Engineer: How does a small helical binder grip a surface where leucines and alanines lie beside glutamates and an asparagine? It has to cover the greasy groups without stranding the polar ones. The target is a bacterial putative GTP cyclohydrolase 1 type 2.

Target sequence: MYKLVFFVPESHKELVKEAIFNAGAGQFDGYEFCSWETLGTGQFRPLSGSQPFIGESGKIEQVNEYRVETICTNDTIKAAVSALKLAHPYEEPAYQYWLVNQEDF

Starting binder: SIEEIFRYAYNYARERGVSEEDAREIISRIKRLVPESYERLEERGYNVNDPTVRALVIGIAFARFLGMSLEEIKEVFRRFR

Predicted starting complex, target first:
């Protein structure tokens, strides 16, 4: 099972969530459309010679955005990532996924 | 047109060995699920008459139930707008 995390502006948050849920993300233990989210501040500094989407080279930029997380099976993670990329306003969205266990130690 | 898009999706499935009966059922299932997505998005303030929103909802269903890639989905909506 995978944890999927991505970062998204408020304007597209619900659109991206709808896309990944329709792709099969967020199904767990008799529930669907499962996610958790928090508003936060993303920070970065574009490097010299880059073509930044937001901000100016050499300046630290801060943007309000949501960190959204959900869960995927092995069968849904590829479709969920594709849906994320399709719906996200950025061509290179920030996202990660990794294997998780639900067994107690 | 939307009818041309769904006919293309049906043929996409058939070309990949999906039976006529299964291809019709896949398209029927997508047609049933799409309005539910529009309703949820509209409740959240999205304009479901925006062609981009409609293409996204239908395109995700195509990816899930037909295995279309992102590039294939973009091409469908470029071709049959």
């Amino acid at each position: 099972m995978y944890k999927l995390v991505f970062f998204v502006p408020e304007s597209h948050k619900e659109l991206v969530k709808e896309a990944i849920f329709n792709a099969g993300a967020g199904q767990f233990d008799g529930y669907e459309f499962c996610s958790w989210e928090t508003l936060g501040t993303g920070q970065f500094r574009p490097l010299s010679g880059s073509q930044p989407f937001i901000g100016e080279s050499g300046k630290i930029e801060q943007v309000n955005e949501y960190r959204v997380e959900t869960i995927c099976t092995n069968d849904t993670i590829k479709a969920a990532v594709s849906a994320l990329k399709l719906a996200h306003p950025y061509e290179e969205p920030a996202y990660q996924y990794w294997l998780v266990n639900q067994e107690d130690f | 047109s939307i009818e041309e898009i769904f006919r293309y999706a049906y043929n996409y499935a058939r070309e990949r060995g999906v039976s006529e009966e299964d291809a019709r059922e896949i398209i029927s299932r997508i047609k049933r699920l799409v309005p539910e997505s529009y309703e949820r998005l509209e409740e959240r303030g999205y304009n479901v008459n925006d062609p981009t929103v409609r293409a996204l909802v239908i395109g995700i269903a195509f990816a899930r139930f037909l295995g279309m890639s992102l590039e294939e989905i973009k091409e469908v909506f470029r071709r049959f707008r």

Analyst: Every structure and binding outcome here is computed rather than measured. At the start, the binder's second helix faces target Glu14, Glu18 and Asn22, while its third covers target Leu15, Ala19 and Leu86.

Engineer: Does changing binder Tyr46 to Glu push affinity up or down?

Analyst: Neither, the prediction suggests, so the starting design remains the incumbent. This loop residue gives up hydrogen bonds to the backbone of target Ser11, Glu14 and Leu15, keeping only its packing against Glu14. Binder Arg40 gains a hydrogen bond to target Asn22, which may compensate.

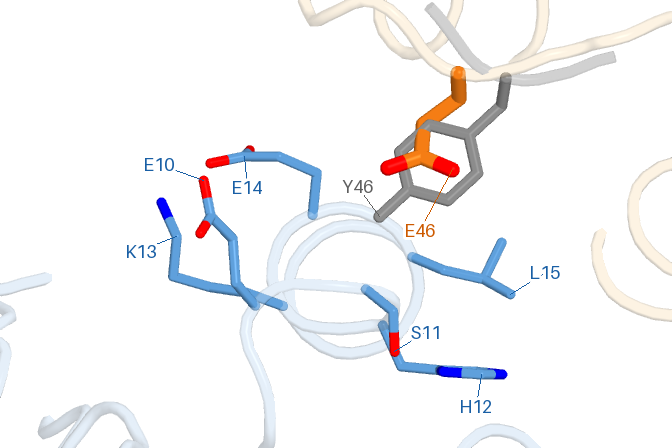
Binder Tyr46 to Glu, with the old side chain gray, the new one orange, and target residues including Ser11, Glu14 and Leu15 blue. Here and below, any dashes link polar atoms that lie close in one sampled model; the discussion ignores those that don't recur across predictions.

Engineer: Is Leu56 to Ile, in the third helix, tolerated without loss of affinity?

Analyst: Yes, and predicted affinity even improves greatly, making this mutant the incumbent. Isoleucine keeps target Leu15 and Ala87 but leaves Leu86. Binder Tyr46 settles against target Ser11, while binder Arg64 loses its hydrogen bond to the target's Asn22 backbone. Branching nearer the main chain may fit better, though the contacts hardly explain so large a gain.

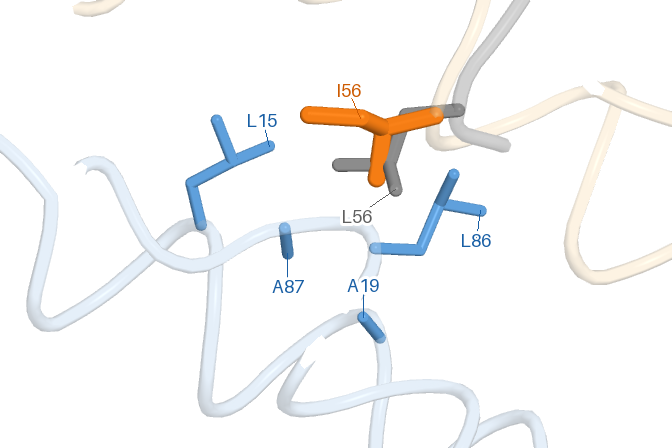
Leu56 to Ile beside target Leu15, Ala19, Leu86 and Ala87.

Engineer: Is Arg44 to Leu, in the second helix, deleterious to binding?

Analyst: Yes, it is predicted to be. Leucine still rests on target Glu14 but cannot form arginine's salt bridge, so the charge probably matters.

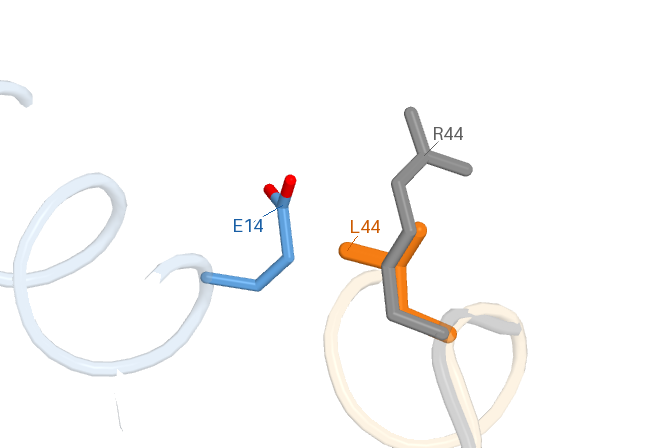
Arg44 to Leu beside target Glu14.

Engineer: I'd welcome your opinion on whether Tyr46 to His pushes affinity up or down.

Analyst: Down, as modelled. Histidine only grazes target Ser11, Glu14 and Leu15, where tyrosine both packs and hydrogen-bonds. Since glutamate sheds those bonds without evident cost, lost packing is the likelier cause.

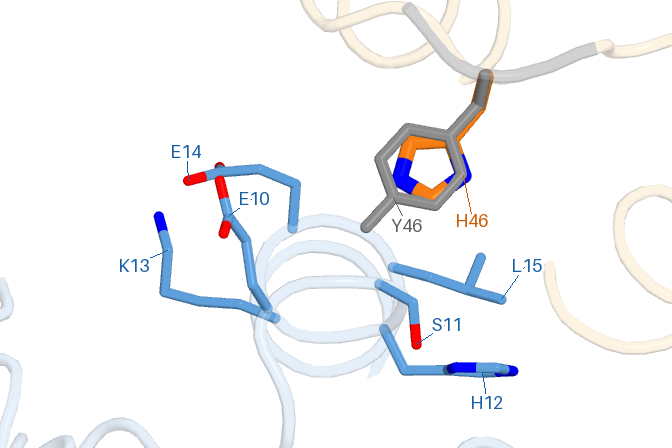
Tyr46 to His near target Ser11, Glu14 and Leu15.

Engineer: Are Val53 to Ile and Ile73 to Gln tolerated together?

Analyst: No, predicted affinity falls steeply. Binder residue 53, in the third helix, still meets target Leu15, and residue 73, in the fourth, still just brushes target Leu86. Binder Arg64 even regains its bond to the target's Asn22 backbone. These contacts don't explain the loss, and neither mutation can be singled out.

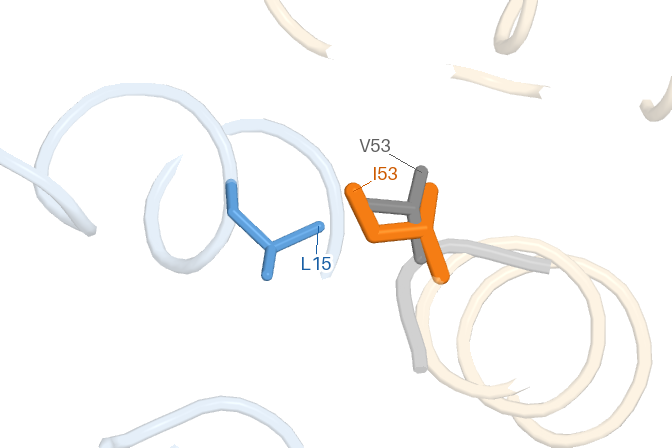
Val53 to Ile beside target Leu15.

Engineer: Is Tyr46 to Arg with Ile60 to Phe deleterious?

Analyst: Yes, severely, by the prediction, which yields no reliable bound arrangement. In the incumbent, third-helix Ile60 nestles among target Ala19, Asn22, Ala23, Ala83 and Leu86. A phenyl ring may overcrowd that spot, but replacing the loop's tyrosine could also contribute.

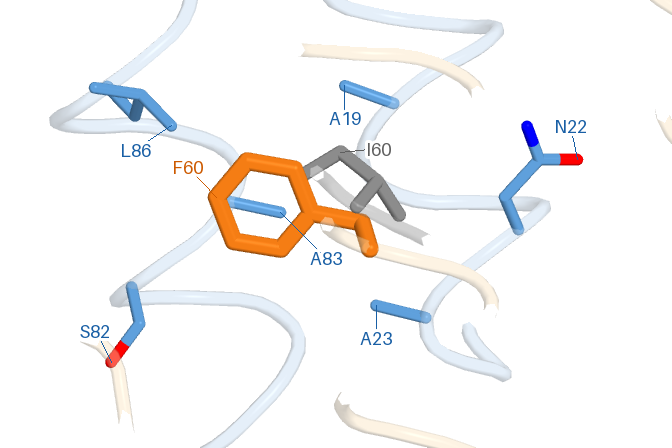
Ile60 to Phe among target Ala19, Asn22, Ala23, Ala83 and Leu86.

Engineer: Which way does Ser37 to Asn, in the second helix, move affinity?

Analyst: Sharply down, as computed. Serine hydrogen-bonds to target Glu18 and Asn22, whereas asparagine merely leans on Asn22. Nearby, binder Arg44 shifts its packing from target Glu14 to Glu18, and binder Tyr46 loses target Ser11. The longer side chain seems to disturb a closely fitted polar network.

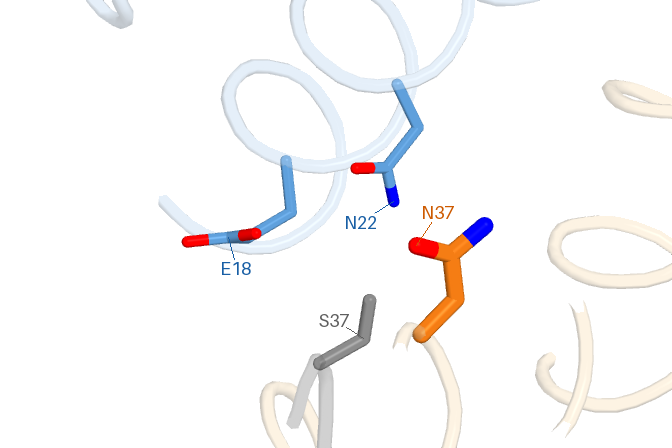
Ser37 to Asn beside target Glu18 and Asn22.

Engineer: Can the binder take Arg40 to Met with Arg64 to Leu without losing affinity?

Analyst: No, a large loss is predicted, and the binder's placement becomes uncertain. In the incumbent, second-helix Arg40 forms a salt bridge with target Glu18 and lies against Phe33, while third-helix Arg64 hardly reaches target Asn22. Losing the bridge is a plausible cause, but the mutations aren't separated.

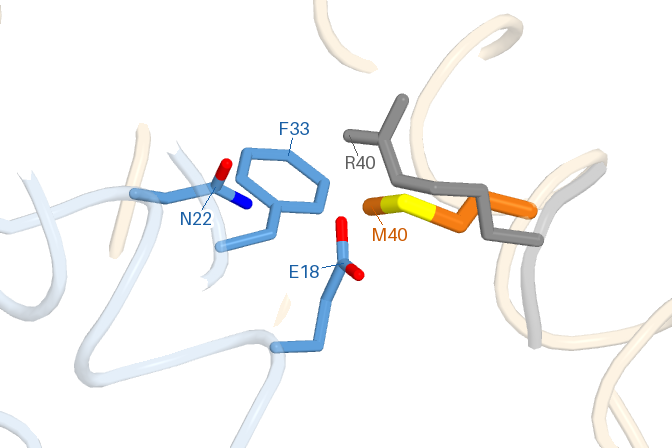
Arg40 to Met, laid onto the earlier design's pose, near target Glu18, Asn22 and Phe33.

Engineer: Is Ser37 to Lys deleterious to binding?

Analyst: Yes, strongly so in the prediction, with no dependable complex to inspect. Lysine could in principle pair with target Glu18, but it is probably too long for the space serine's hydroxyl occupies.

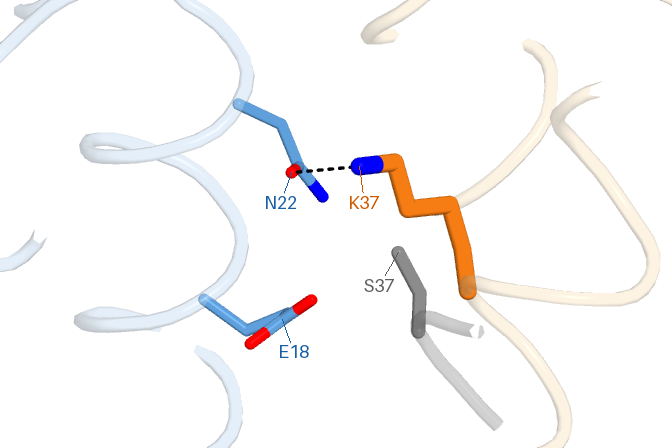
Ser37 to Lys with target Glu18 and Asn22.

Engineer: Would you expect Ile56 to Tyr to raise or lower affinity?

Analyst: Predicted affinity drops a long way, and the mutant finds no convincing position on the target. Isoleucine's niche by target Leu15 and Ala87 presumably cannot house a large ring with a polar tip.

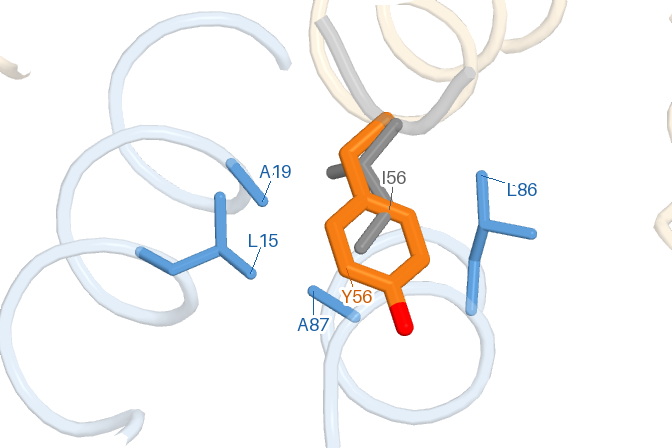
Ile56 to Tyr with target Leu15, Ala19, Leu86 and Ala87.

Engineer: Is Ile60 to Ala tolerated without loss of affinity?

Analyst: Yes, and computed affinity rises greatly, so this becomes the incumbent. Alanine keeps target Ala19 and relinquishes Asn22, Ala23, Ala83 and Leu86. Binder Tyr46 stops packing against target Ser11, but binder Ala63 and Leu70 now reach target Ala79 and Lys85, respectively. A smaller side chain may let the helices sit closer together.

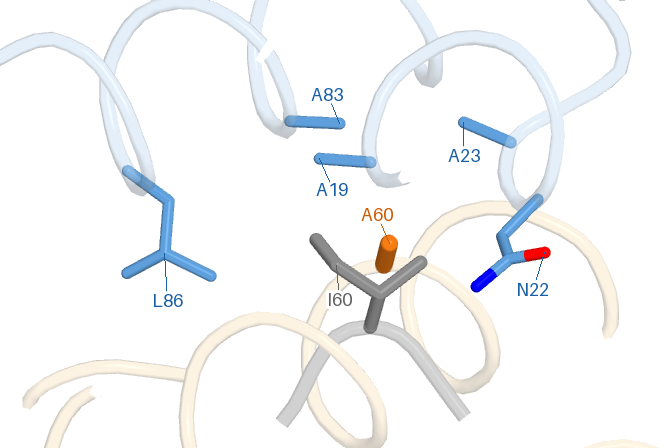
Ile60 to Ala among target Ala19, Asn22, Ala23, Ala83 and Leu86.

Engineer: Does Glu25 to Ala harm binding?

Analyst: No, it is predicted to be neutral, and the incumbent stays. This second-helix position makes no lasting contact with the target with either side chain.

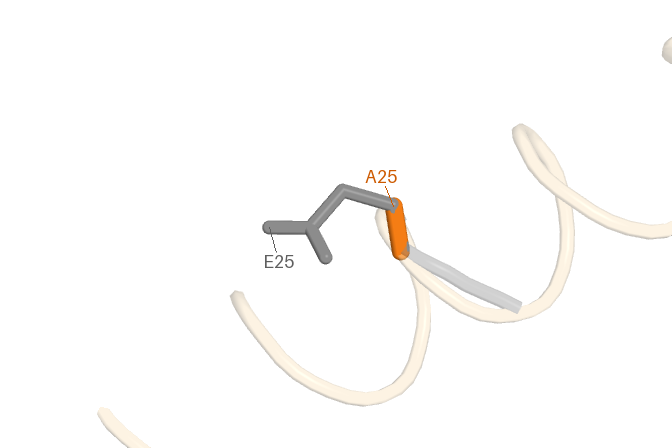
Glu25 to Ala, with no target residue close enough to draw.

Engineer: Does Lys74 to Tyr, in the fourth helix, push affinity up or down?

Analyst: Neither direction, as modelled, so lysine stays. Tyrosine lies against target Leu86, which lysine only skims, but the added contact apparently brings little.

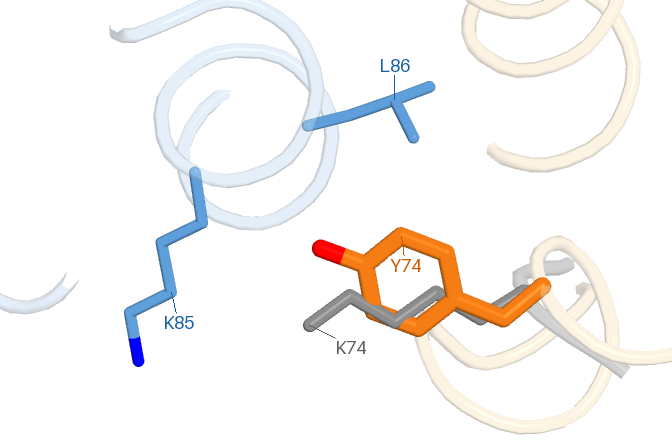
Lys74 to Tyr beside target Lys85 and Leu86.

Engineer: Is Tyr46 to Phe with Ala61 to Leu tolerated?

Analyst: Yes, predicted affinity even improves, and both mutations join the incumbent. Lacking the hydroxyl, phenylalanine loses the hydrogen bonds to the target backbone but still covers Glu14 and Leu15. In the third helix, leucine presses against target Asn22, which alanine scarcely reaches. Packing against target Glu18 also passes from binder Ser37 to Arg40. Either mutation, or both, could supply the gain.

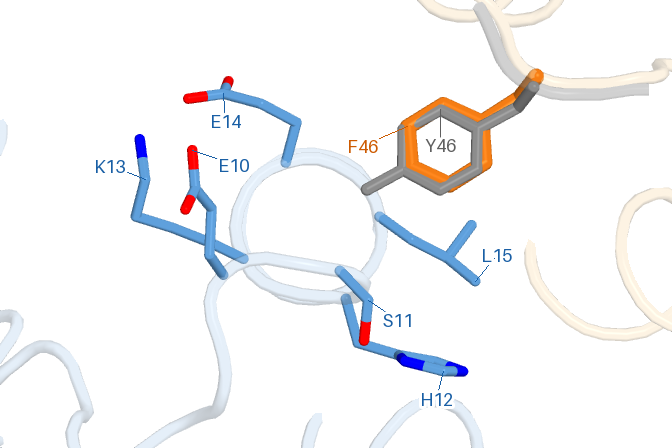
Tyr46 to Phe near target Ser11, Glu14 and Leu15.

Engineer: Is Ile56 to Met with Leu70 to Pro deleterious?

Analyst: Yes, weaker binding is expected. In this incumbent, Ile56 touches target Leu15, Leu86 and Ala87, and methionine drops Leu86. Proline keeps target Lys85 and Leu86 and adds Ser82. Methionine's flexibility may be costly, or proline may strain the fourth helix, but the pair leaves that unresolved.

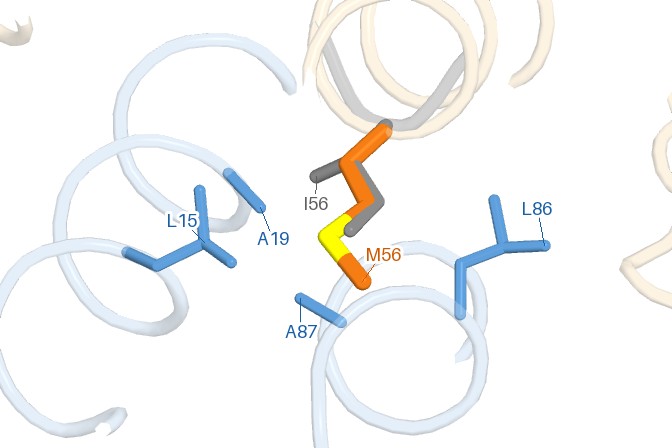
Ile56 to Met beside target Leu15, Ala19, Leu86 and Ala87.

Engineer: What is your view of Ser37 to His: affinity up or down?

Analyst: Down, by the prediction. Histidine preserves the hydrogen bonds to target Glu18 and Asn22 and adds packing against them, so the contacts alone don't account for it. Taken with asparagine and lysine, it suggests that this position needs to be small.

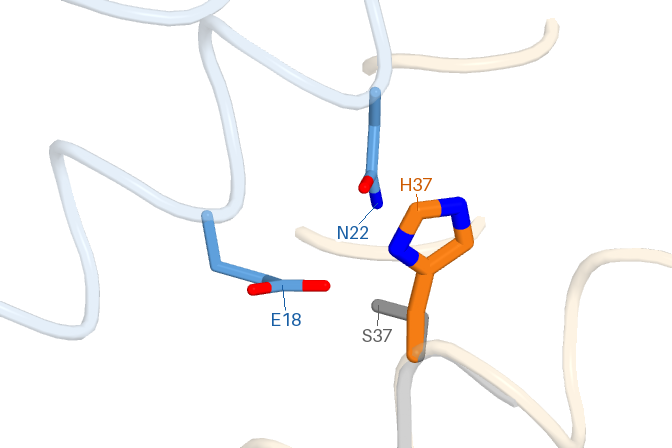
Ser37 to His beside target Glu18 and Asn22.

Engineer: Is Leu41 to Tyr, in the second helix, tolerated without loss of affinity?

Analyst: No, modelled affinity falls. Tyrosine retains leucine's packing against target Leu15 and Glu18 and adds hydrogen bonds to the backbone of Leu15 and Ala19. However, binder Ser37 loses its bond to target Glu18, so the ring may be unsettling its neighbors.

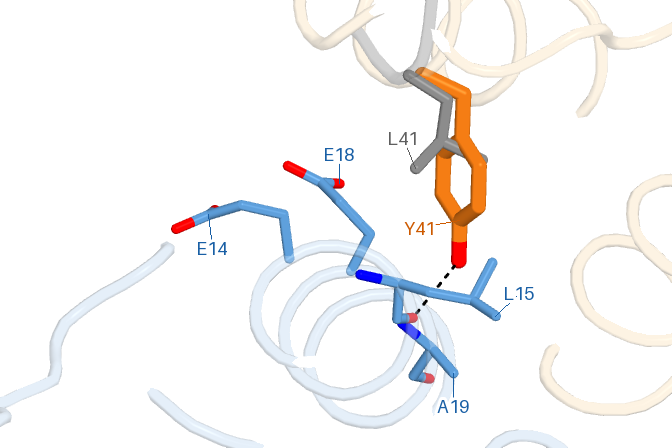
Leu41 to Tyr near target Glu14, Leu15, Glu18 and Ala19.

Engineer: Which design ranks highest overall?

Analyst: The incumbent carrying Tyr46 to Phe, Leu56 to Ile, Ile60 to Ala and Ala61 to Leu. It is predicted to bind far better than the start, with a confidently modelled interface.

Its sequence: SIEEIFRYAYNYARERGVSEEDAREIISRIKRLVPESYERLEERGFNVNDPTVRAIVIGALFARFLGMSLEEIKEVFRRFR

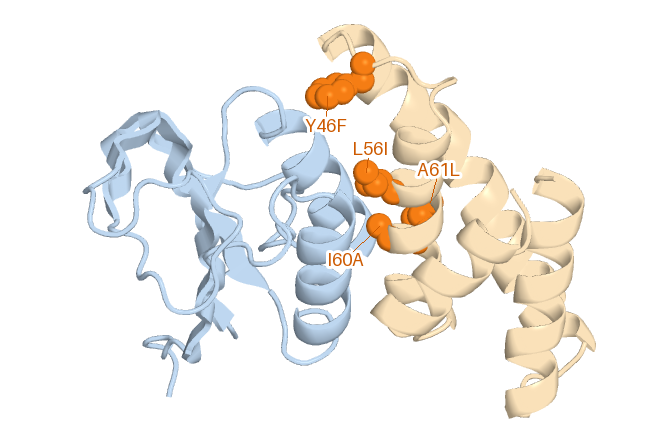
The whole final complex, with the target pale blue, the binder pale orange, and side chains that differ from the start as orange spheres.

Engineer: So what does this target want from a binder?

Analyst: Along the polar stretch, the predictions favor a small hydrogen-bonding serine at binder position 37, facing target Glu18 and Asn22, with arginines at binder positions 40 and 44 pairing with target Glu18 and Glu14. Binder Leu41 and a phenyl ring at 46 cover target Leu15, and a hydroxyl on that ring appears dispensable.

On the greasy stretch, they favor fit over bulk: branched isoleucine at binder position 56, little alanine at 60 opposite target Ala19, and binder Leu70 against target Lys85 and Leu86. Binder Leu61 is supported only in company with Phe46.

They argue against larger residues at binder position 37, tyrosine at 41 or 56, leucine at 44 and histidine at 46. Phenylalanine at 60, proline at 70 and removal of Arg40 are suspect too, though each is seen only alongside another mutation.